# Designing a minibinder against a carboxymuconolactone decarboxylase-like domain-containing protein

Target sequence: MTDTVIHPEIENRPNVFTQAEIGWTPWLEPLVEGDLTERHWAGLVDASRSKSPYFMLLARDPEILQARTKTDKDIFYNVAAGLPRADRELAATAASRTNGCIFCASVHSRFASHHSKRTEDVQRLLDEGTETDLGSRWNALVSASSTLSETPAEFGTADIGKLRDEGLSDLEIADLIHASAFFNWANRLMLSLGEPTPAK

Starting binder sequence: MMSIEELRKRFERLKKKKKKSRKDVTLADFRDVFLYFFVDHYEYARKSKEIDLDEAIEYAKIFNEINEFVFEALREGKISFFKIIKK

Predicted complex (target, then binder):
């Protein structure tokens, strides 16, 4: 397997943030199923992930793929006594909007809308950006995620204060911080490895 | 569990390694940083319910710095994205 960059021919490249389902294609050659070893399958965790060019690209480093998968599952499905699923998806959406990751924004805005039932407000976040007024609680969540996504991040005690004023516990704030930090990494990974494509 | 200070030391060593050798610095070189702080620190905080928000903020900030360094170096052609494993 080489580190050769590939240059896909893509028509109608997505260039706006959307809640609609879209695809993603790599700029590096992903692994193919016939070449996978036991170590690669362990990294995928779920065999159905071998159908995804994103996961098959990450399978080039199976231990990173496994760690990334464990973290992703914990961020979105381990909601016990912490931030609700809708708010975690909102944080991922806000980070993706800040960083310009159209593919990540597509996925996580759709889940944020589903779990919050606030589809129109999520659309305004995508259309207008992270400074749009979504009400005090969502303003605090979106602002926190956006600020954490900057480099350097100017997140501090004032931002924590706003979150506490909205009733977030320390565990909920930690959940927000970790979701935002994970997507700050995931956005850069996807933006560096490939590009969004139209839905098949 | 690796402390924030140890994480910063490892990041500084990685920055010096890249400058000196131009050898492949890959996402795998950051794997231990990712696992120790992003996964293990977060799991520990949730299990213990002893949340240290200042530490979580510092973790997020240094993680952003690492991400910017790695992906900027990749875009500049200074590192390989994945290790090329040959013989």
């Amino acid at each position: 397997m080489t580190d050769t960059v590939i240059h896909p021919e893509i028509e109608n490249r997505p260039n706006v943030f959307t809640q609609a389902e879209i695809g993603w294609t790599p700029w590096l050659e992903p692994l193919v199923e016939g070449d996978l070893t036991e170590r690669h399958w362990a990294g995928l965790v779920d065999a159905s992930r071998s159908k995804s060019p994103y996961f098959m690209l990450l399978a080039r480093d199976p231990e990173i793929l496994q760690a990334r998968t464990k973290t992703d599952k914990d961020i979105f499905y381990n909601v016990a006594a912490g931030l609700p699923r809708a708010d975690r998806e909102l944080a991922a959406t806000a980070a993706s909007r800040t960083n310009g990751c159209i593919f990540c924004a597509s996925v996580h805005s759709r889940f944020a809308s589903h779990h919050s039932k606030r589809t129109e407000d999520v659309q305004r976040l995508l259309d207008e950006g992270t400074e749009t007024d979504l009400g005090s609680r969502w303003n605090a969540l979106v602002s926190a995620s956006s600020t954490l996504s900057e480099t350097p991040a100017e997140f501090g005690t004032a931002d924590i204060g706003k979150l506490r004023d909205e009733g977030l516990s320390d565990l909920e704030i930690a959940d927000l911080i970790h979701a935002s930090a994970f997507f700050n990494w995931a956005n850069r990974l996807m933006l560096s490895l490939g590009e969004p494509t139209p839905a098949k | 569990m690796m402390s924030i200070e140890e994480l910063r030391k490892r990041f500084e060593r990685l920055k010096k390694k890249k400058k000196k050798s131009r050898k492949d610095v890959t996402l795998a070189d950051f794997r231990d940083v990712f696992l120790y702080f992003f996964v293990d620190h977060y799991e520990y905080a949730r299990k213990s319910k002893e949340i240290d928000l200042d530490e979580a903020i510092e973790y997020a900030k240094i993680f952003n710095e690492i991400n910017e360094f790695v992906f900027e170096a990749l875009r500049e052609g200074k590192i390989s994205f994945f290790k090329i494993i040959k013989k």

All structures here are models, and every statement about binding is a computed prediction rather than a measurement.

## Binder helix 3 and its neighbors

Candidate 1, p.Ala60Gly, leaves predicted affinity essentially unchanged. Alanine and glycine both only graze target Leu148, Ile177 and Ala181, so the methyl group seems to add little. The starting design remains the running best.

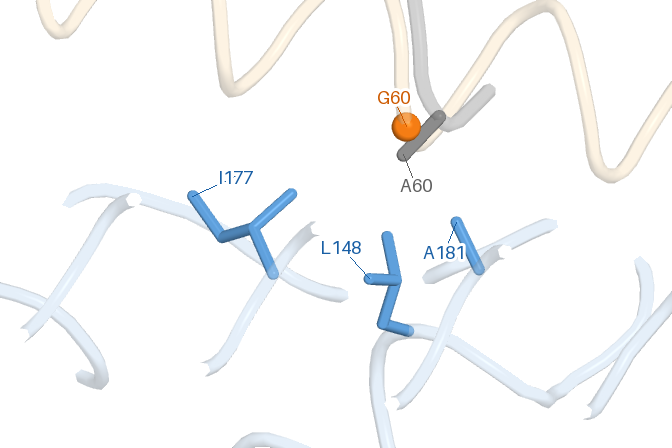
Binder p.Ala60Gly, with the old side chain gray, the new one orange, and target Leu148, Ile177 and Ala181 blue. Throughout, dashed lines are the polar contacts of just the one model drawn; the text counts only contacts that most of the models share.

Candidate 2, p.Asn67Ser, is neutral in the calculation and is not kept. Asparagine rests against target Trp185, while the shorter serine just reaches it, apparently at little cost.

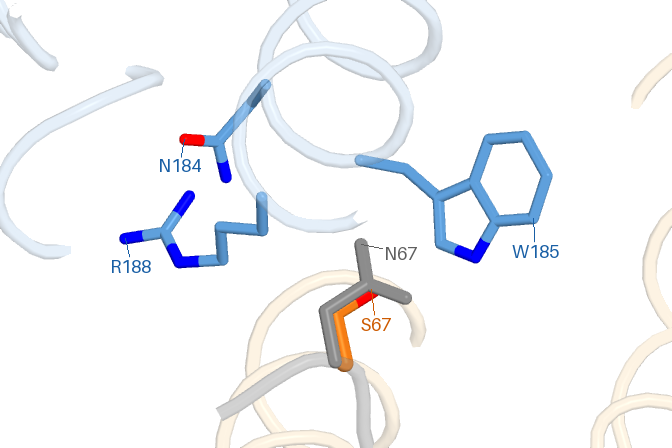
Binder p.Asn67Ser beside target Asn184, Trp185 and Arg188.

Candidate 3, p.Leu53Ala + p.Ala60Met + p.Phe71Val, is predicted to destabilize the complex severely. No reliable binding arrangement emerges, so only the old contacts offer clues. Binder Leu53 sits among target Ile160, Asp170, Ile173 and Ala174, and binder Phe71 covers target Arg188, Leu189 and Ser192. Shrinking both may remove packing, while methionine may crowd position 60.

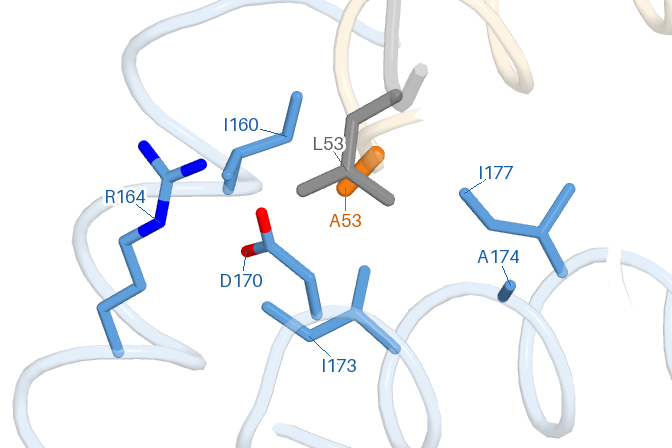
Binder p.Leu53Ala with target Ile160, Asp170, Ile173 and Ala174.

Candidate 4, p.Phe34Met + p.Arg46Tyr + p.Leu53Lys, is strongly disfavored by the calculation and cannot be placed with confidence. It replaces helix 2's ring against target Phe182 and Trp185, removes the arginine paired with target Asp175, and brings a charge to Leu53's largely nonpolar site. Any of these could contribute.

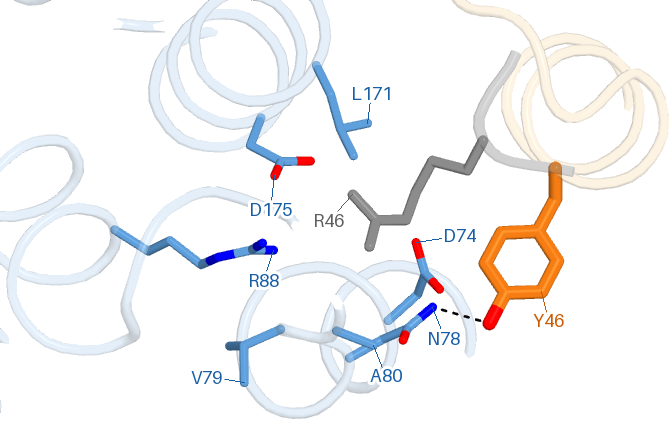
Binder p.Arg46Tyr near target Asn78, Arg88, Leu171 and Asp175.

With candidate 5, p.Leu27Val + p.Leu53Phe + p.Ala56Gln, computed binding holds level, and the running best stands. Binder Phe53 keeps leucine's partners and adds target Ile177, while binder Gln56 hydrogen-bonds to the backbone of target Ala174. Position 27, on helix 2, stays marginal. The added contacts bring no net benefit.

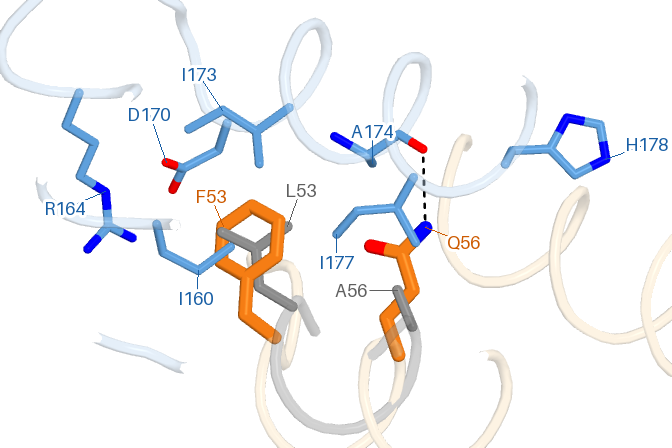
Binder p.Leu53Phe + p.Ala56Gln with target Ile160, Ile173, Ala174 and Ile177.

## Binder helix 2 and the adjoining helical face

For candidate 6, p.Leu27Gln + p.Leu35Phe + p.Leu53Tyr, predicted affinity is far lower, and the model finds no dependable placement. Since phenylalanine was tolerated at 53, tyrosine's hydroxyl may be hard to bury there. The bulkier residue at 35, where leucine met target Ala67, and the polar one at 27 are also suspects.

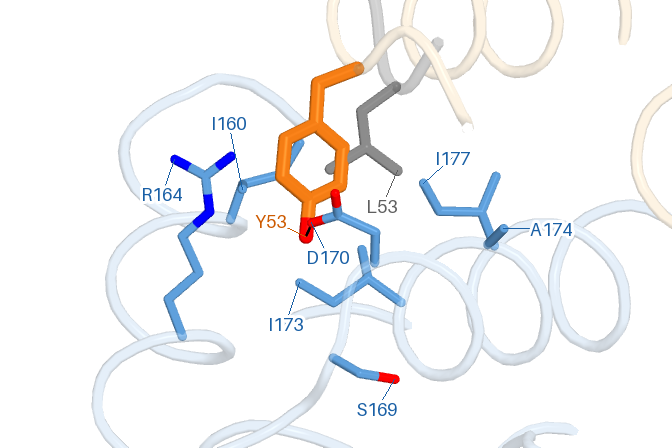
Binder p.Leu53Tyr among target Ile160, Asp170, Ile173 and Ile177.

Candidate 7, p.Leu27Tyr, has higher predicted affinity and becomes the running best. Leucine only skims target Asp61, Ile64 and Leu189, whereas tyrosine lies against Ile64, plausibly covering that nonpolar side chain better. Nearby, binder Phe38 takes over target Ala67 and Arg68 from binder Phe34 and also reaches target Trp185.

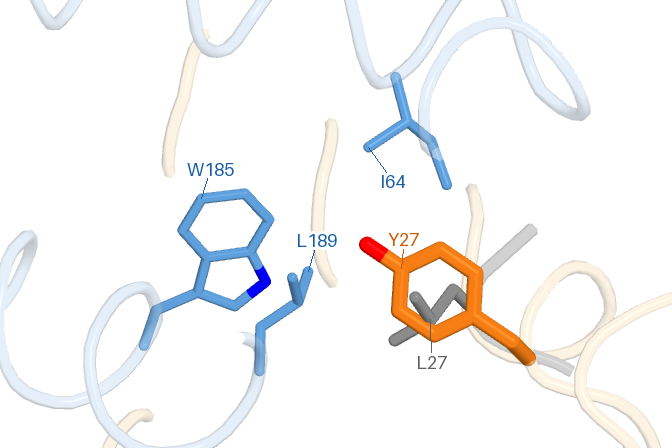
Binder p.Leu27Tyr with target Ile64, Trp185 and Leu189.

Computed binding goes down sharply for candidate 8, p.Arg31Leu + p.Leu53Ala + p.Glu68Leu. The binder moves and loses salt bridges from Arg31 to target Asp61 and Glu63, and from Glu68 to target Arg188. Of leucine's partners, binder Ala53 retains only target Ile173. Lost charge pairing and lost packing cannot be separated here.

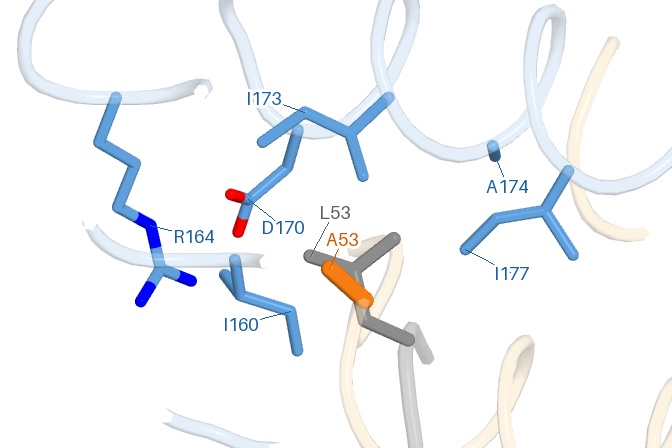
Binder p.Leu53Ala facing target Ile160, Ile173 and Ala174.

Candidate 9, p.Arg31Tyr, makes no appreciable predicted difference and is set aside. Tyrosine gives up the same Arg31 salt bridges and only brushes target Ile64, but it also removes a positive charge from beside target Arg39. Those bridges therefore look dispensable, perhaps because repulsion offsets them.

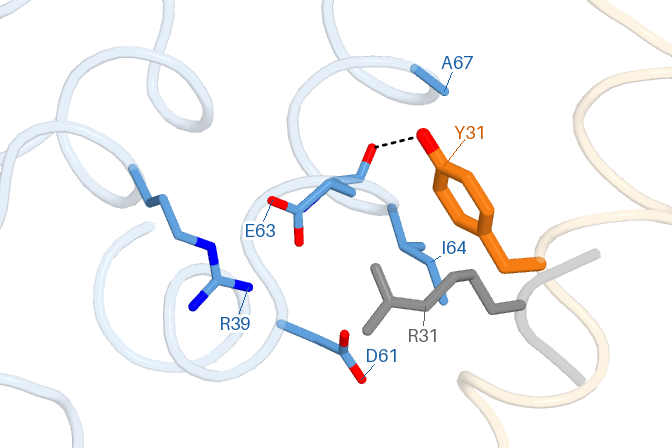
Binder p.Arg31Tyr near target Arg39, Asp61, Glu63 and Ile64.

The calculation is indifferent to candidate 10, p.Phe37Tyr + p.Asn64Met + p.Glu68Tyr + p.Ser80His, so candidate 7 stays ahead. In a repositioned binder, Met64 trades hydrogen bonds for contact with target Leu148 and Ala181, and Tyr68 lies against target Arg188 without a salt bridge. Binder Tyr37 reaches target His178, and binder His80 meets target Trp27. New packing may compensate for the lost polar bonds.

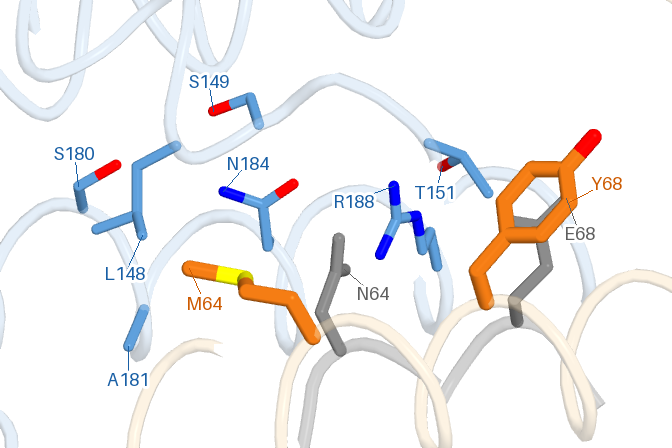
Binder p.Asn64Met + p.Glu68Tyr with target Leu148, Thr151, Ala181 and Arg188.

Candidate 11, p.Tyr42Phe + p.Ile57Val + p.Asn67Ser + p.Phe71Lys, is predicted to stabilize the complex and is the new running best. Binder Phe42 loses tyrosine's hydrogen bond to target Asp74 but keeps Thr71 and His178 and adds Ala181, suggesting that the ring matters more than the hydroxyl. Binder Val57, Ser67 and Lys71 still meet target Phe155, Trp185 and Arg188, respectively. No mutation can be credited individually, and p.Asn67Ser alone was neutral earlier.

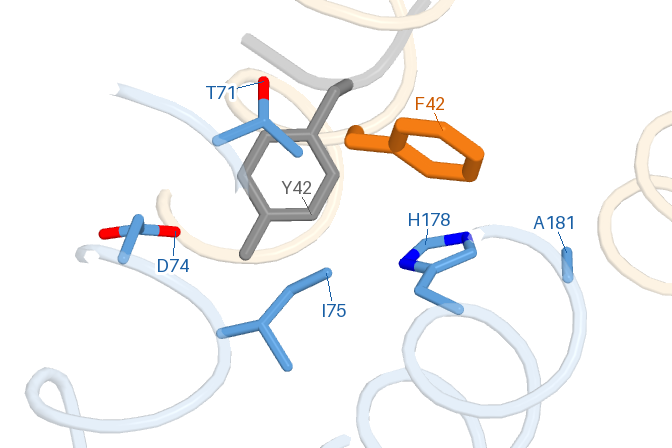
Binder p.Tyr42Phe with target Thr71, Asp74, His178 and Ala181.

## The binder's loops and flanking helices

The predicted effect of candidate 12, p.Lys87Arg, is negative. The terminal lysine hardly reaches target Arg39, and arginine finds no lasting partner. Binder Phe82 and Ile85 lose touch with target Leu57 and Asp61, respectively, but the contacts do not explain why so conservative a swap costs anything.

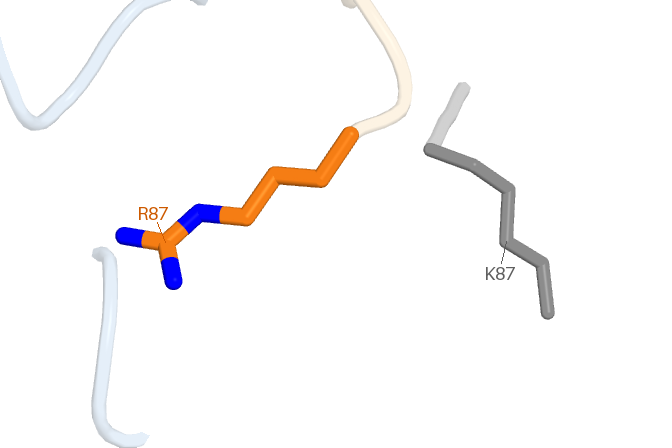
Binder p.Lys87Arg, with the old binder overlaid on the new pose and no target residue close enough to draw.

Candidate 13, p.Ile51Leu + p.Leu53Phe + p.Lys71Ala, lowers predicted affinity. Binder Ile51 nestles against target Asp170, Leu171 and Ala174, but leucine lets go of them, and binder Phe53 also misses Ala174. Binder Ala71 still meets target Arg188. Because Phe53 was tolerated before, the loss at 51 is a plausible but unisolated cause.

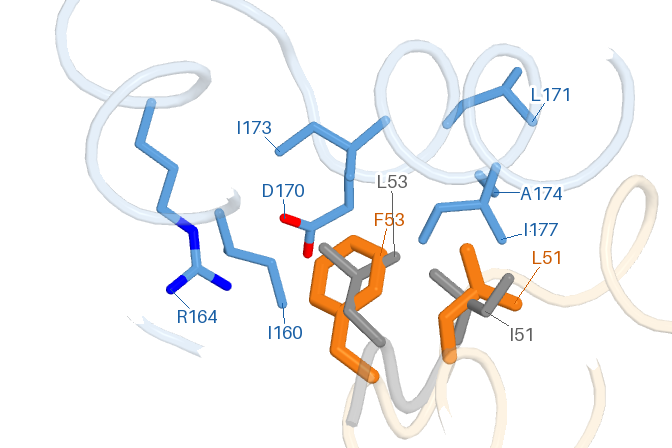
Binder p.Ile51Leu + p.Leu53Phe near target Ile160, Asp170, Leu171 and Ala174.

Candidate 14, p.Glu68Arg + p.Val70Tyr + p.Lys78Pro + p.Ile84Leu, is heavily disfavored by the calculation. Binder Tyr70 gains target Leu189, but Pro78 makes only glancing contacts and Leu84 leaves target Arg60. Binder Arg68 replaces the partner of target Arg188 with a like charge. Since an uncharged tyrosine was tolerated there, repulsion may matter more than the missing bridge.

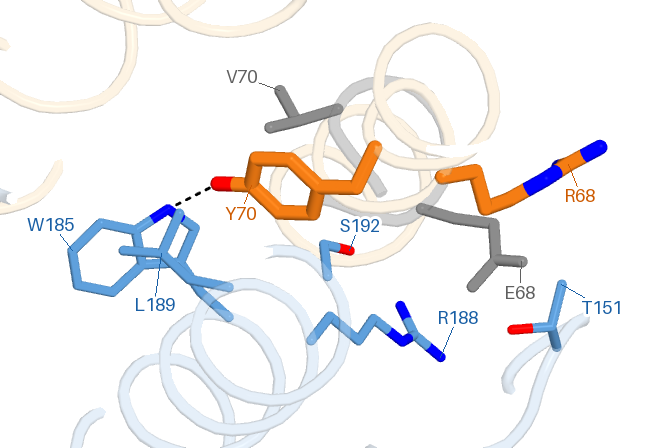
Binder p.Glu68Arg + p.Val70Tyr with target Thr151, Arg188 and Leu189.

Computed binding falls with candidate 15, p.Ala28Gly + p.Phe34Val + p.Phe42Ala. Position 28 remains peripheral, but binder Val34 loses target Trp185, and binder Ala42 loses target Thr71 and Ala181 while scarcely reaching His178. Removing both rings probably leaves helix 2 poorly packed against the target.

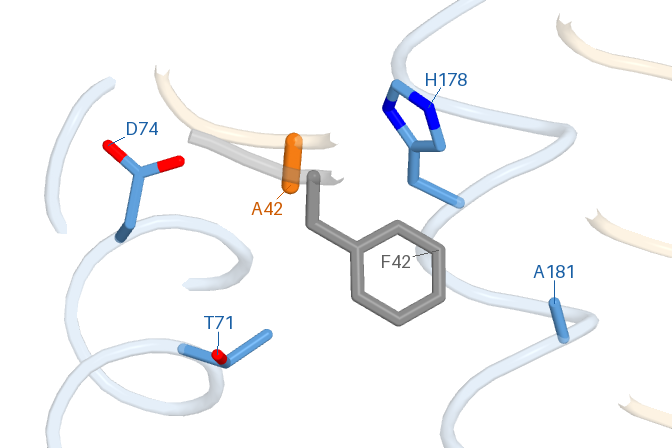
Binder p.Phe42Ala with target Thr71, Asp74, His178 and Ala181.

Candidate 16, p.Val57Thr + p.Ile79Met + p.Phe82Gly, is favored by the calculation and takes over as the running best. Binder Thr57 keeps target Phe155, while Met79 loosens contact with the target's N-terminus. Binder Gly82 retains a backbone hydrogen bond to target Arg60 but vacates the patch around Leu28, Leu57, Leu58 and Leu193. Binder Phe81 now occupies that patch and forms a backbone hydrogen bond with target Asp3. Glycine's flexibility may permit this rearrangement, although its role is not isolated.

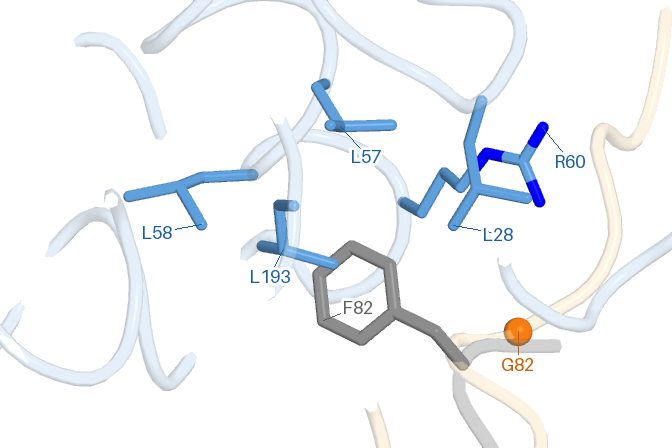
Binder p.Phe82Gly with target Leu28, Leu57, Leu58, Arg60 and Leu193.

Candidate 17, p.Glu68Gln + p.Ser80Asp + p.Phe81Leu + p.Ile84Lys, has a large negative predicted effect. The binder settles differently: Leu81 abandons the leucine patch for target His7, and Asp80 and Lys84 find no stable partners. Binder Gln68 still hydrogen-bonds to target Arg188. The loop seems to lose its anchoring, perhaps partly because Asp80 introduces a like charge near target Asp3, and Lys84 one near target Arg60.

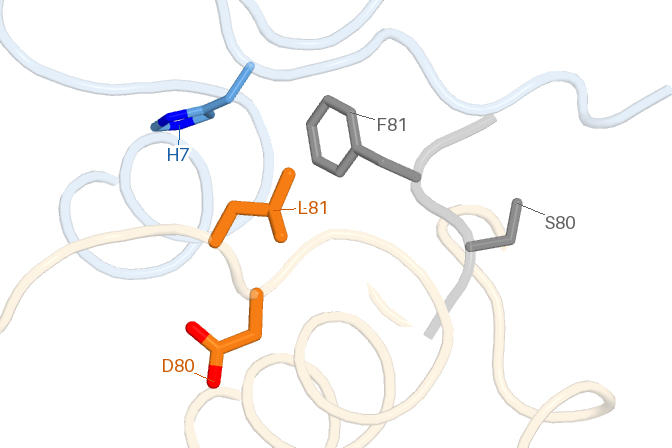
Binder p.Phe81Leu + p.Ser80Asp near target His7, with the old binder overlaid on the new pose.

Predicted affinity is about the same for candidate 18, p.Phe81Met, which is not kept. Methionine loses target Leu57, Leu58 and Arg60 but holds Leu28, Leu193 and a backbone hydrogen bond to Asp3. A long nonpolar side chain apparently serves about as well as the ring.

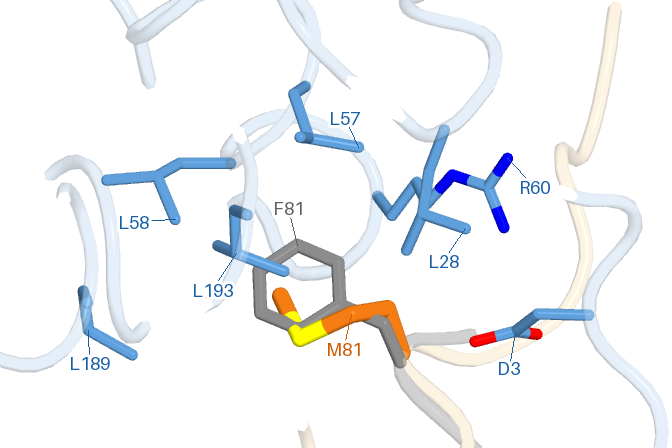
Binder p.Phe81Met with target Asp3, Leu28, Leu57 and Leu193.

## What the target wants from a binder

The overall best is candidate 16, with a confidently modeled interface and far higher predicted affinity than the start. It carries p.Leu27Tyr + p.Tyr42Phe + p.Ile57Thr + p.Asn67Ser + p.Phe71Lys + p.Ile79Met + p.Phe82Gly.

Final binder sequence: MMSIEELRKRFERLKKKKKKSRKDVTYADFRDVFLYFFVDHFEYARKSKEIDLDEATEYAKIFNEISEFVKEALREGKMSFGKIIKK

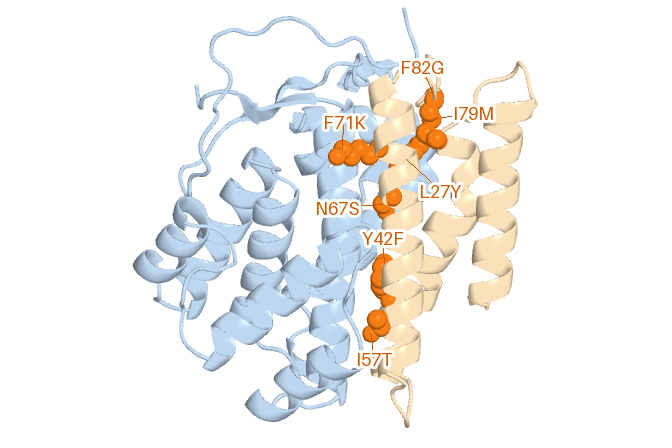
The whole final complex, with the target pale blue, the binder pale orange, and side chains that differ from the start as orange spheres.

The predictions favor an aromatic face on binder helix 2. Tyr27, the only improvement traced to a single mutation, covers target Ile64. Rings at binder 34, 38 and 42 continue across target Trp185, Phe182, Thr71 and His178.

They also favor nonpolar anchors on either side of helix 3: binder Ile51 and Leu53 around target Ile160, Leu171, Ile173 and Ala174, and phenylalanine or methionine at binder 81 against target Leu28 and Leu193. In the best design, Gly82 and Ile84 accompany that second anchor. Binder Asn64 and Glu68 offer polar partners to target Arg188, although packing can apparently substitute. Binder positions 31, 60 and 67 tolerate the single mutations tried.

The calculations disfavor arginine at binder 87 and combinations that put alanine, lysine or tyrosine at 53, shrink both 34 and 42, place a positive charge at 68, or add charges at 80 and 84. Apart from position 87, these warnings come from grouped mutations, so the blame on any one residue remains an inference.